The target is a dystroglycan-type cadherin-like domain-containing protein from Bacillota.

Target sequence: MEKIEFISNDDKQLFENKGEPPVCEAPDETQPAYIGIPFSIDIIISDPDGEITEVEVVNFPPWASLNMLTELPAADAIASISGSPGPDDEGFYDMSIVATDNDGNQTTSSLKIKVTDYGFSDDPPGVA

Starting antibody Fv, with each chain numbered sequentially: VH: EVQLVESGGGLVQPGGSLRLSCAASGFTFSKYYMTWVRQAPGKGLEWVSVIYLRDYRYYADSVKGRFTISRHNSKNTLFLQMNSLRAEDTAVYYCARNDNVKGMDVWGQGTTVTVSS VL: DIQMTQSPSSLSASVGDRVTITCRASQSIDGFLNWYQQKPGKAPKLLIFAANHLQTGAPSRFSGSGSGTDFTLTISSLQPEDFATYYCQQYLGSLSWTFGQGTKLEIK

Modelled complex:
């Protein structure tokens, strides 16, 4: 569980609707990952009229972790999602990246990863 | 064939400007982060800048405020606008595509920038 | 920033020799390390990715090993076309990608 800032149920009632929500940019396409090979992707998060105070990932793959490359709070932040899938991690993962700004607005973005064996991709004569 | 071809290098005086281009082919350009790396004469490789899928951009401290990376996805072209050039910006400039698994897996041939009085 | 230090800075070897080049990171980069080969007047070319995975088209005499902070590139039997400069590069996180200073390999 990775919470950078604590928010209670009562805090939700104190927030007024303000400005624009955060923008979280993740690729739409399923990202390939491979057993035994390190994977890393950077997710750009920005707030048009304020600061990002919290970033959380829901449905995290068991082989991955979140590393904030930007100290929060910040108007622009980079979150790195990385890990090394093991042999039992083959499959499809659809995680949610939830960003919260200083006004309590939230944005949720999907990040999809498919883990397979590396040795099944390609080769040769037609590659060139 | 996956290819990257840089152009726009040349001789320029200190304080001048140049715009480098990188033409991409053989892959879906809009799905890759793109990177500029430079190499001063007789020196090693130095990362310059990266641009993410759309608009987010990051720069080495040595070029912040002077260089602007950009991309035109429908033309499969990456750019580097270089302003307020200094002698220490003299280098061969390479573009490279960034893959989440392999890092910078395809590089262009480079274009040479010389900043000299 | 993560500093990458290569050793040696240069070396000379004969065709057929086994050659080893090392790269150290100032902090753990797990397996996020690439090796590049650069011949004079040419662009760098990816040789090894993820510390120990040979790039398609690279000769099988090249191998990589290591994780964490200490990494090694090995050429099992040096060939004349292996005359080049070799760079390691960490790619853990996108804000501080750094290269080693390079190792120039000269054939005797």
């Amino acid at each position: 569980m990775e919470k950078i800032e604590f928010i209670s149920n009562d805090d939700k009632q104190l927030f007024e609707n303000k400005g624009e929500p955060p923008v979280c940019e993740a690729p739409d396409e399923t990202q390939p990952a491979y057993i035994g090979i390190p994977f890393s992707i950077d997710i750009i998060i920005s707030d048009p009229d304020g600061e990002i105070t919290e970033v959380e990932v829901v449905n995290f793959p068991p082989w991955a972790s979140l590393n904030m490359l930007t100290e929060l709070p910040a108007a622009d932040a980079i979150a790195s999602i990385s890990g090394s899938p093991g042999p039992d991690d083959e499959g499809f993962y659809d995680m949610s990246i939830v960003a919260t700004d200083n006004d309590g607005n939230q944005t949720t973005s999907s990040l999809k990863i498919k883990v397979t064996d590396y040795g099944f991709s390609d080769d040769p004569p037609g590659v060139a | 064939e996956v290819q990257l071809v840089e152009s726009g290098g040349g001789l320029v005086q200190p304080g001048g400007s140049l715009r480098l281009s990188c033409a991409a082919s053989g892959f879906t350009f809009s799905k890759y982060y793109m990177t500029w790396v430079r190499q001063a004469p007789g020196k090693g490789l130095e990362w310059v800048s990266v641009i993410y899928l759309r608009d987010y951009r990051y720069y080495a401290d040595s070029v912040k405020g002077r260089f602007t990376i950009s991309r035109h996805n429908s033309k499969n072209t990456l750019f580097l606008q270089m302003n307020s050039l200094r002698a220490e910006d003299t280098a061969v400039y390479y573009c490279a595509r960034n893959d989440n698994v392999k890092g910078m897996d395809v590089w262009g041939q480079g274009t040479t920038v010389t900043v000299s009085s | 920033d993560i500093q990458m230090t290569q050793s040696p800075s240069s070396l000379s070897a004969s065709v057929g020799d086994r050659v080893t080049i090392t790269c150290r990171a100032s902090q753990s980069i797990d397996g996020f390390l690439n090796w590049y080969q650069q011949k004079p007047g040419k662009a760098p070319k990816l040789l090894i990715f993820a510390a120990n995975h040979l790039q398609t088209g690279a000769p099988s005499r090249f191998s990589g090993s290591g994780s964490g902070t200490d990494f090694t590139l090995t050429i099992s039997s040096l060939q004349p076309e292996d005359f080049a400069t070799y760079y390691c590069q960490q790619y853990l996180g996108s804000l501080s990608w750094t290269f080693g200073q390079g190792t120039k390999l000269e054939i005797k």

All the structures and binding outcomes described here came from computation, and none was measured.

The first variant carried heavy V101D, replacing a CDR-H3 valine that lay against Y34 on a target strand. Predicted binding was weaker, and the starting sequence remained the working design. The variant could not be placed on the target with confidence, so its contacts are unknown. Valine makes a good nonpolar partner for a tyrosine ring, whereas a carboxylate there would probably give up water with little in return, especially against so acidic a target.

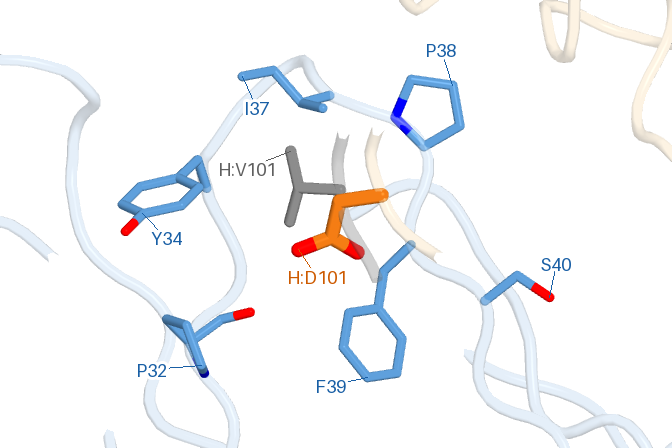
Heavy V101D near target Y34, P32 and F39, with the old side chain in gray, the new one in orange and target residues in blue. Throughout, dashed lines are the polar contacts of just the one model drawn; the text counts only contacts that most of the models share.

The next variant combined heavy Y56S, heavy R57S and light L95Y. Heavy Y56 had rested on target E25 and I44 and hydrogen-bonded to S46, heavy R57 had no lasting contact, and light L95 touched target L69 and I78. The calculation favored the combination, which became the working design. Heavy S56 kept the I44 contact and hydrogen-bonded to target E25, as did the backbone of heavy L53 and R54, while heavy S57 stayed clear of the target. Light Y95 retained only target I78, which light S94 now touched too. A smaller residue at heavy 56 may have let CDR-H2 close around the glutamate, though the mutations cannot be credited separately.

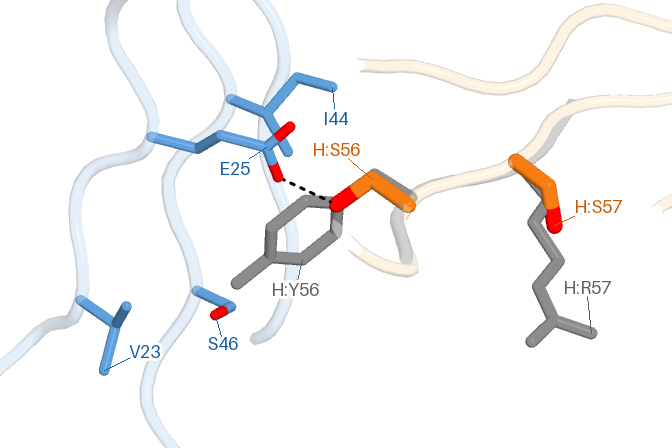
Heavy Y56S and R57S, with target E25, I44 and S46.

Light S94G removed a CDR-L3 side chain that hydrogen-bonded to target D42 and touched I78. The modelled interaction was essentially unchanged, and the serine was kept. Glycine bonded to target D42 through its backbone, and heavy Y58 picked up a contact with target I44. The main chain apparently could serve the aspartate about as well as the hydroxyl did.

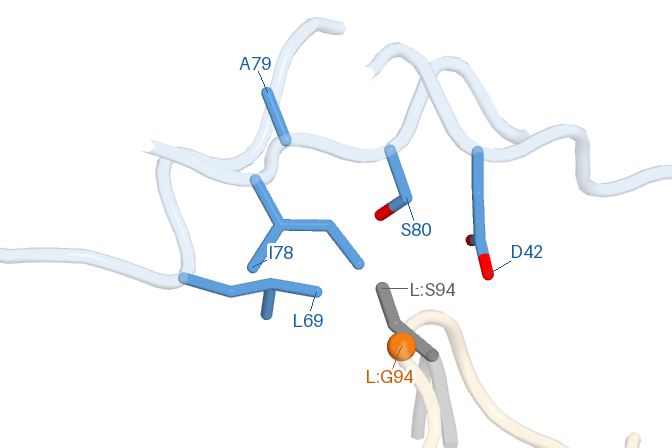
Light S94G, with target D42, L69 and I78.

Heavy R54K exchanged one positive side chain for another in CDR-H2, where the arginine lay along target E25 and bonded to it through the backbone. The modelled interaction got stronger, and the lysine was carried forward. It made the same contacts as the arginine, so these do not explain the gain. Both residues complement an acidic loop, and the slimmer lysine may simply have fitted more easily.

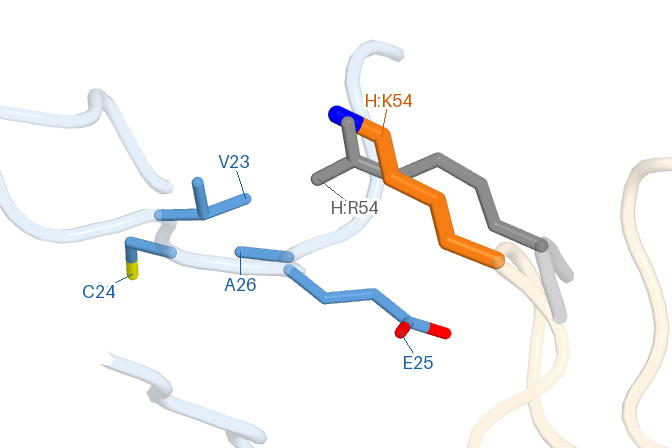
Heavy R54K beside target V23, C24, E25 and A26.

Heavy K31N, Y33R and Y52V were then introduced together. Heavy K31 had formed a salt bridge with target E29, heavy Y33 had leaned on target D42 and bonded to its backbone, and heavy Y52 had hydrogen-bonded to D42 while covering both it and I44. The calculation strongly disfavored this variant, and it was dropped. No reliable binding arrangement emerged. Giving up a charge pair and both aromatic rings around target D42 was plausibly too much, but this variant could not show which loss mattered most.

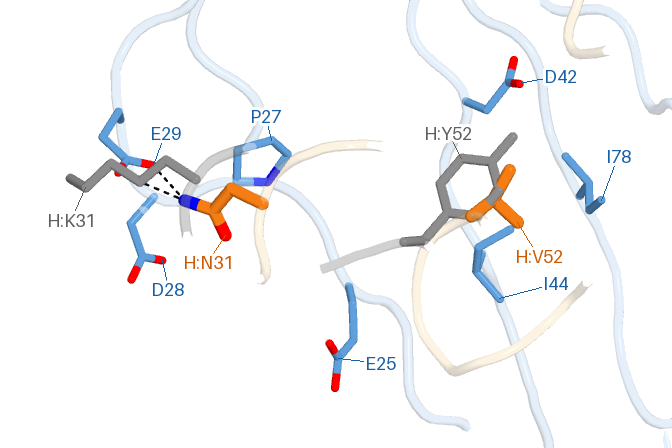
Heavy Y52V and K31N, with target E29, D42 and I44 among the surrounding residues.

Another variant altered CDR-H2 with heavy Y52T, S56H and Y58W. Heavy Y52 engaged target D42 and I44, heavy S56 bonded to target E25 and touched I44, and heavy Y58 spanned target I44 and I78. Predicted binding was much weaker, so the working design stood. Again the position of the antibody was too uncertain for contacts to be read. Threonine lacks the reach of tyrosine, and the larger histidine and tryptophan may have crowded the surface around target I44; any of these could have contributed.

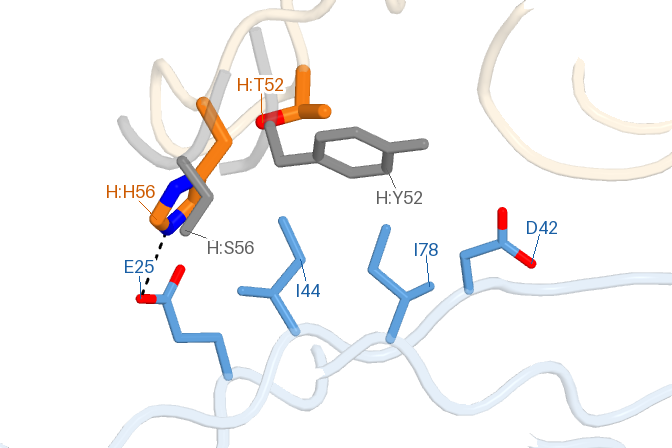
Heavy S56H and Y52T, with target E25, D42, I44 and I78.

Heavy Y33P was paired with light G93S. The tyrosine had touched target D42 and bonded to its backbone, while the glycine had no persistent partner. Predicted binding was stronger, and both mutations entered the working design. Neither new residue held a consistent target contact in this model. However, heavy N100 gained a main-chain to main-chain hydrogen bond with target S40, and the backbone of heavy S56 bonded to target E25, although light S94 lost touch with target I78. Proline and serine both restrict the backbone more than the residues they replaced, so the loops may have settled into a better fit. Which mutation was responsible remained open.

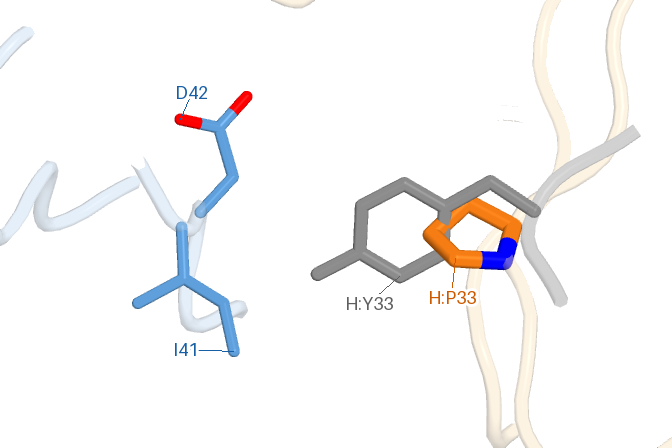
Heavy Y33P next to target I41 and D42.

In CDR-L2, light H53Q replaced a histidine that sat against I37 in a target loop. The calculation favored the glutamine, and it was retained. It still touched target I37, while farther away light S94 lost its side-chain bond to target D42. Glutamine can lay its methylenes against an isoleucine and leave its amide in water, but the contacts gave no clear reason for the improvement.

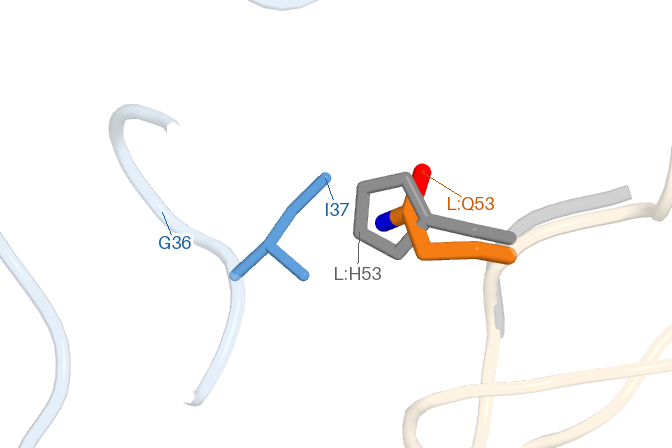
Light H53Q beside target G36 and I37.

Heavy D55G changed a CDR-H2 residue that only grazed target E25. The modelled interaction got much weaker, and the aspartate stayed. Glycine was just as marginal a contact, and light S94 regained its bond to target D42, but other interactions disappeared: heavy K54 with the backbone of target C24, heavy Y58 with target I44, and the backbone of light L92 with target S40. Removing a negative charge near a glutamate might have seemed helpful. These scattered losses suggest instead that the aspartate supported the shape of CDR-H2, and that glycine let it loosen.

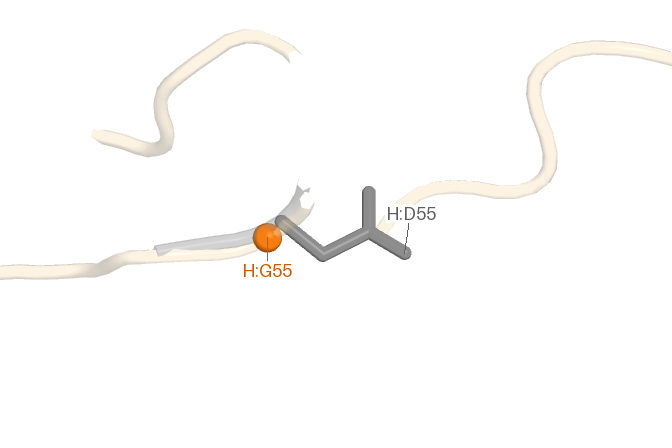
Heavy D55G, with no target residue close enough to be drawn.

Heavy K54Q and S56N came next. In the working design both original residues bonded to target E25 through their backbones; the lysine also reached the backbone of target C24, and the serine gave its hydroxyl to E25 and touched I44. This pair was strongly disfavored by the calculation and was discarded. Heavy Q54 still lay against target E25 and heavy N56 against I44, but their hydrogen bonds were gone. So were the backbone bonds from heavy L53, light L92 and light S94 to target E25, S40 and D42, respectively. Losing the positive charge, the small hydroxyl or both probably dismantled the site that held the glutamate.

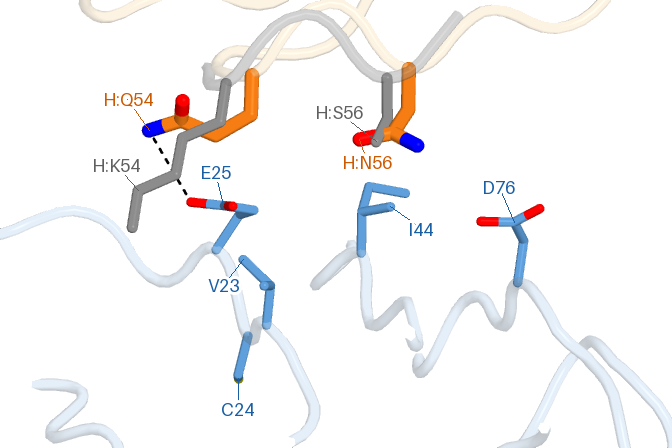
Heavy S56N and K54Q, with target C24, E25 and I44.

Light I29V shortened a CDR-L1 residue that had no regular contact with the target. Predicted binding stayed about the same, and the isoleucine was left in place. Valine made no contact either, and such a conservative exchange presumably left the loop much as it was.

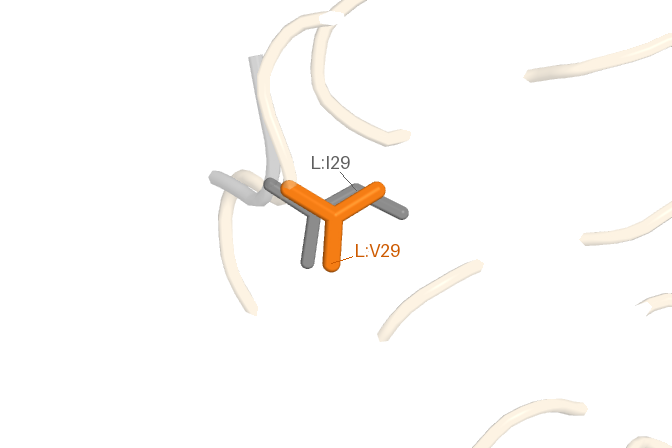
Light I29V, with no target residue near enough to appear.

Light S94H put a ring where the serine now bonded to target D42 only through its backbone. The calculation showed no real preference, so the working design kept serine. Histidine preserved that bond, leaned on target D42 and added a hydrogen bond to the backbone of target S40. Extra contacts thus brought no predicted gain. Since glycine had also been neutral, this position seemed to contribute mainly through its main chain.

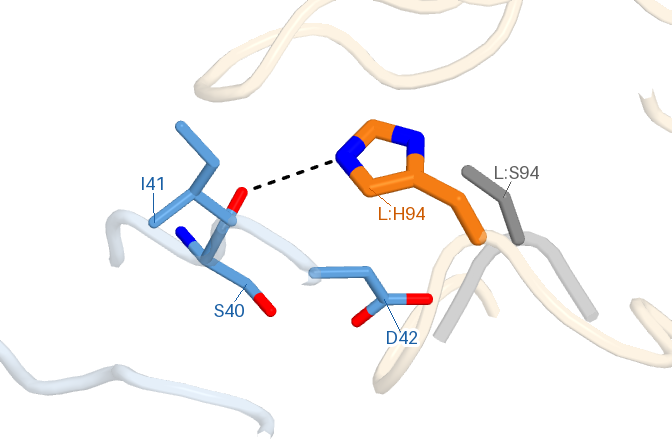
Light S94H, with target S40, I41 and D42.

Light W97T replaced a bulky CDR-L3 residue that did not steadily engage the target. The modelled interaction got stronger, and threonine joined the working design. It also stayed out of contact, leaving the gain without a direct explanation. This position usually lies near the junction of the heavy and light domains, so a smaller residue may have let the neighboring loops sit differently.

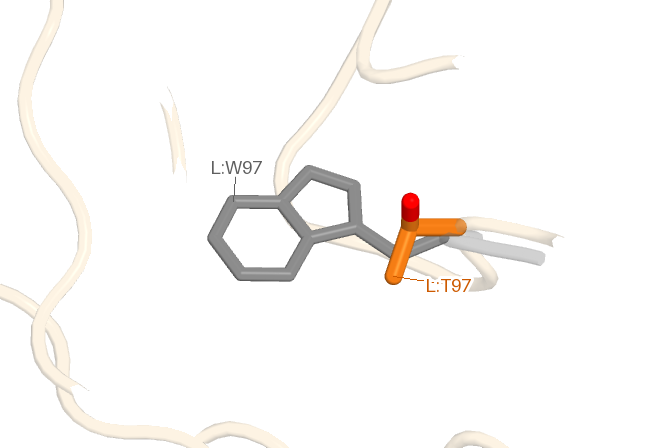
Light W97T, with no target residue within drawing range.

Heavy Y52A, made alone, removed the ring lying over target D42 and I44 and the hydroxyl bonded to D42. Predicted binding was far weaker, and the mutation was rejected. Alanine only brushed target E25 and I44. Light Y95 gained contacts with target D42 and I44, but heavy N100 and light L92 lost their backbone bonds to target S40, and light A50 left target P38. The tyrosine therefore appeared to steady the antibody along the whole strand.

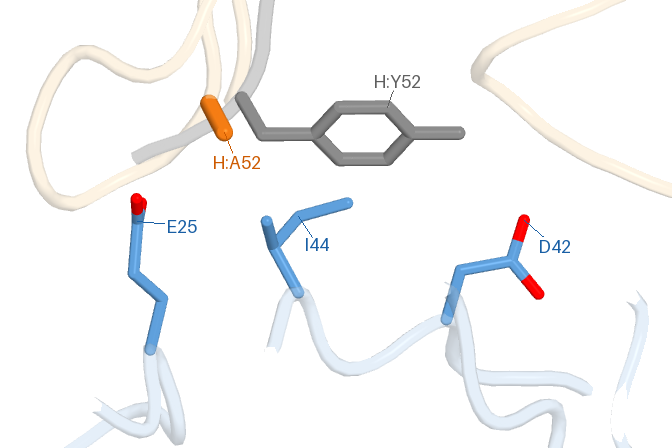
Heavy Y52A, with target E25, D42 and I44.

Light S93V changed a serine that, in the current working design, had come to hydrogen-bond to target D42. The calculation disfavored it, and serine was retained. Valine touched target L69 instead. It cannot donate a side-chain hydrogen bond, and the new nonpolar contact apparently did not repay taking a partner away from the carboxylate.

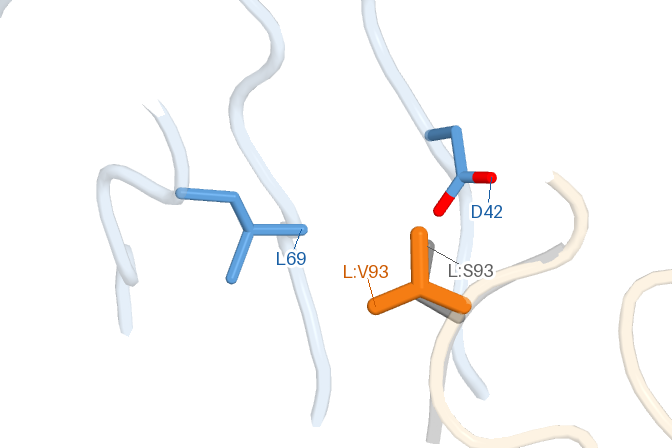
Light S93V, with target D42 and L69.

Heavy Y52H offered a smaller, polar ring in place of the tyrosine that engaged target D42 and I44. The modelled interaction got much weaker, and the working design was unchanged. Histidine kept the I44 contact but no longer reached target D42, and a regained bond from light S94 to D42 did not compensate. Together with the alanine result, this suggested that the position needed the length and terminal hydroxyl of tyrosine as well as a ring.

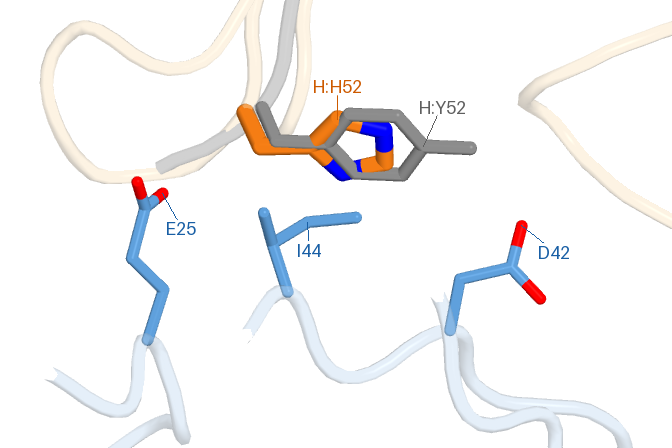
Heavy Y52H, with target E25, D42 and I44.

The best design overall was the one reached with light W97T. It carried heavy Y33P, R54K, Y56S and R57S, and light H53Q, G93S, L95Y and W97T. Its predicted binding was far stronger than that of the starting antibody, and its interface was modelled with confidence.

Final sequence: VH: EVQLVESGGGLVQPGGSLRLSCAASGFTFSKYPMTWVRQAPGKGLEWVSVIYLKDSSYYADSVKGRFTISRHNSKNTLFLQMNSLRAEDTAVYYCARNDNVKGMDVWGQGTTVTVSS VL: DIQMTQSPSSLSASVGDRVTITCRASQSIDGFLNWYQQKPGKAPKLLIFAANQLQTGAPSRFSGSGSGTDFTLTISSLQPEDFATYYCQQYLSSYSTTFGQGTKLEIK

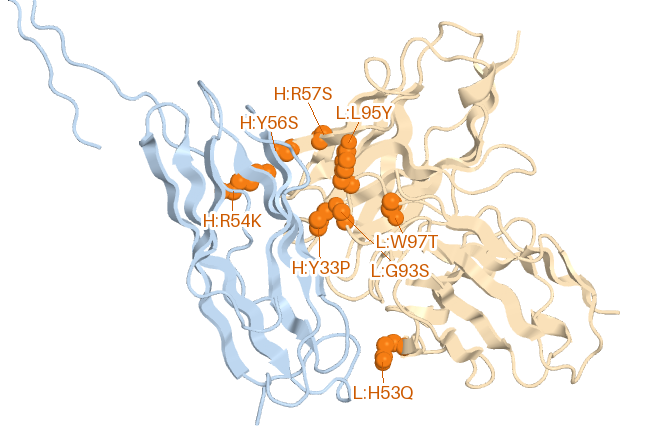
The whole final complex, with the target in pale blue, the antibody in pale orange and the side chains that differ from the start as orange spheres.

Against this target, the predictions favor a binder that supplies hydrogen-bond donors to the acidic residues while covering the nonpolar ones beside them. Target D42 and I44 were best served by tyrosine at heavy 52, with D42 also bonded by the hydroxyl of light S93 and the backbone of light 94, whose side chain mattered little. Target E25 was held by the CDR-H2 backbone, with lysine preferred to arginine at heavy 54, a small serine at heavy 56 in the favored combination, and heavy D55 probably supporting the loop.

Around these sites, heavy V101 gave target Y34 a nonpolar partner, and light Q53 was preferred against target I37. Other contacts were present but never tested singly: heavy K31 paired with target E29, heavy N100 bonded to target Q31 and S40, heavy Y58 and light Y95 covered target I78, and light F32 lay across target P38, F39 and S40. Away from the contacts, threonine was favored over tryptophan at light 97. The calculations argue against shortening heavy Y52, putting glycine at heavy 55, replacing heavy K54 and S56 together with amides, placing an acid at heavy 101, or trading the hydroxyl at light 93 for a nonpolar group.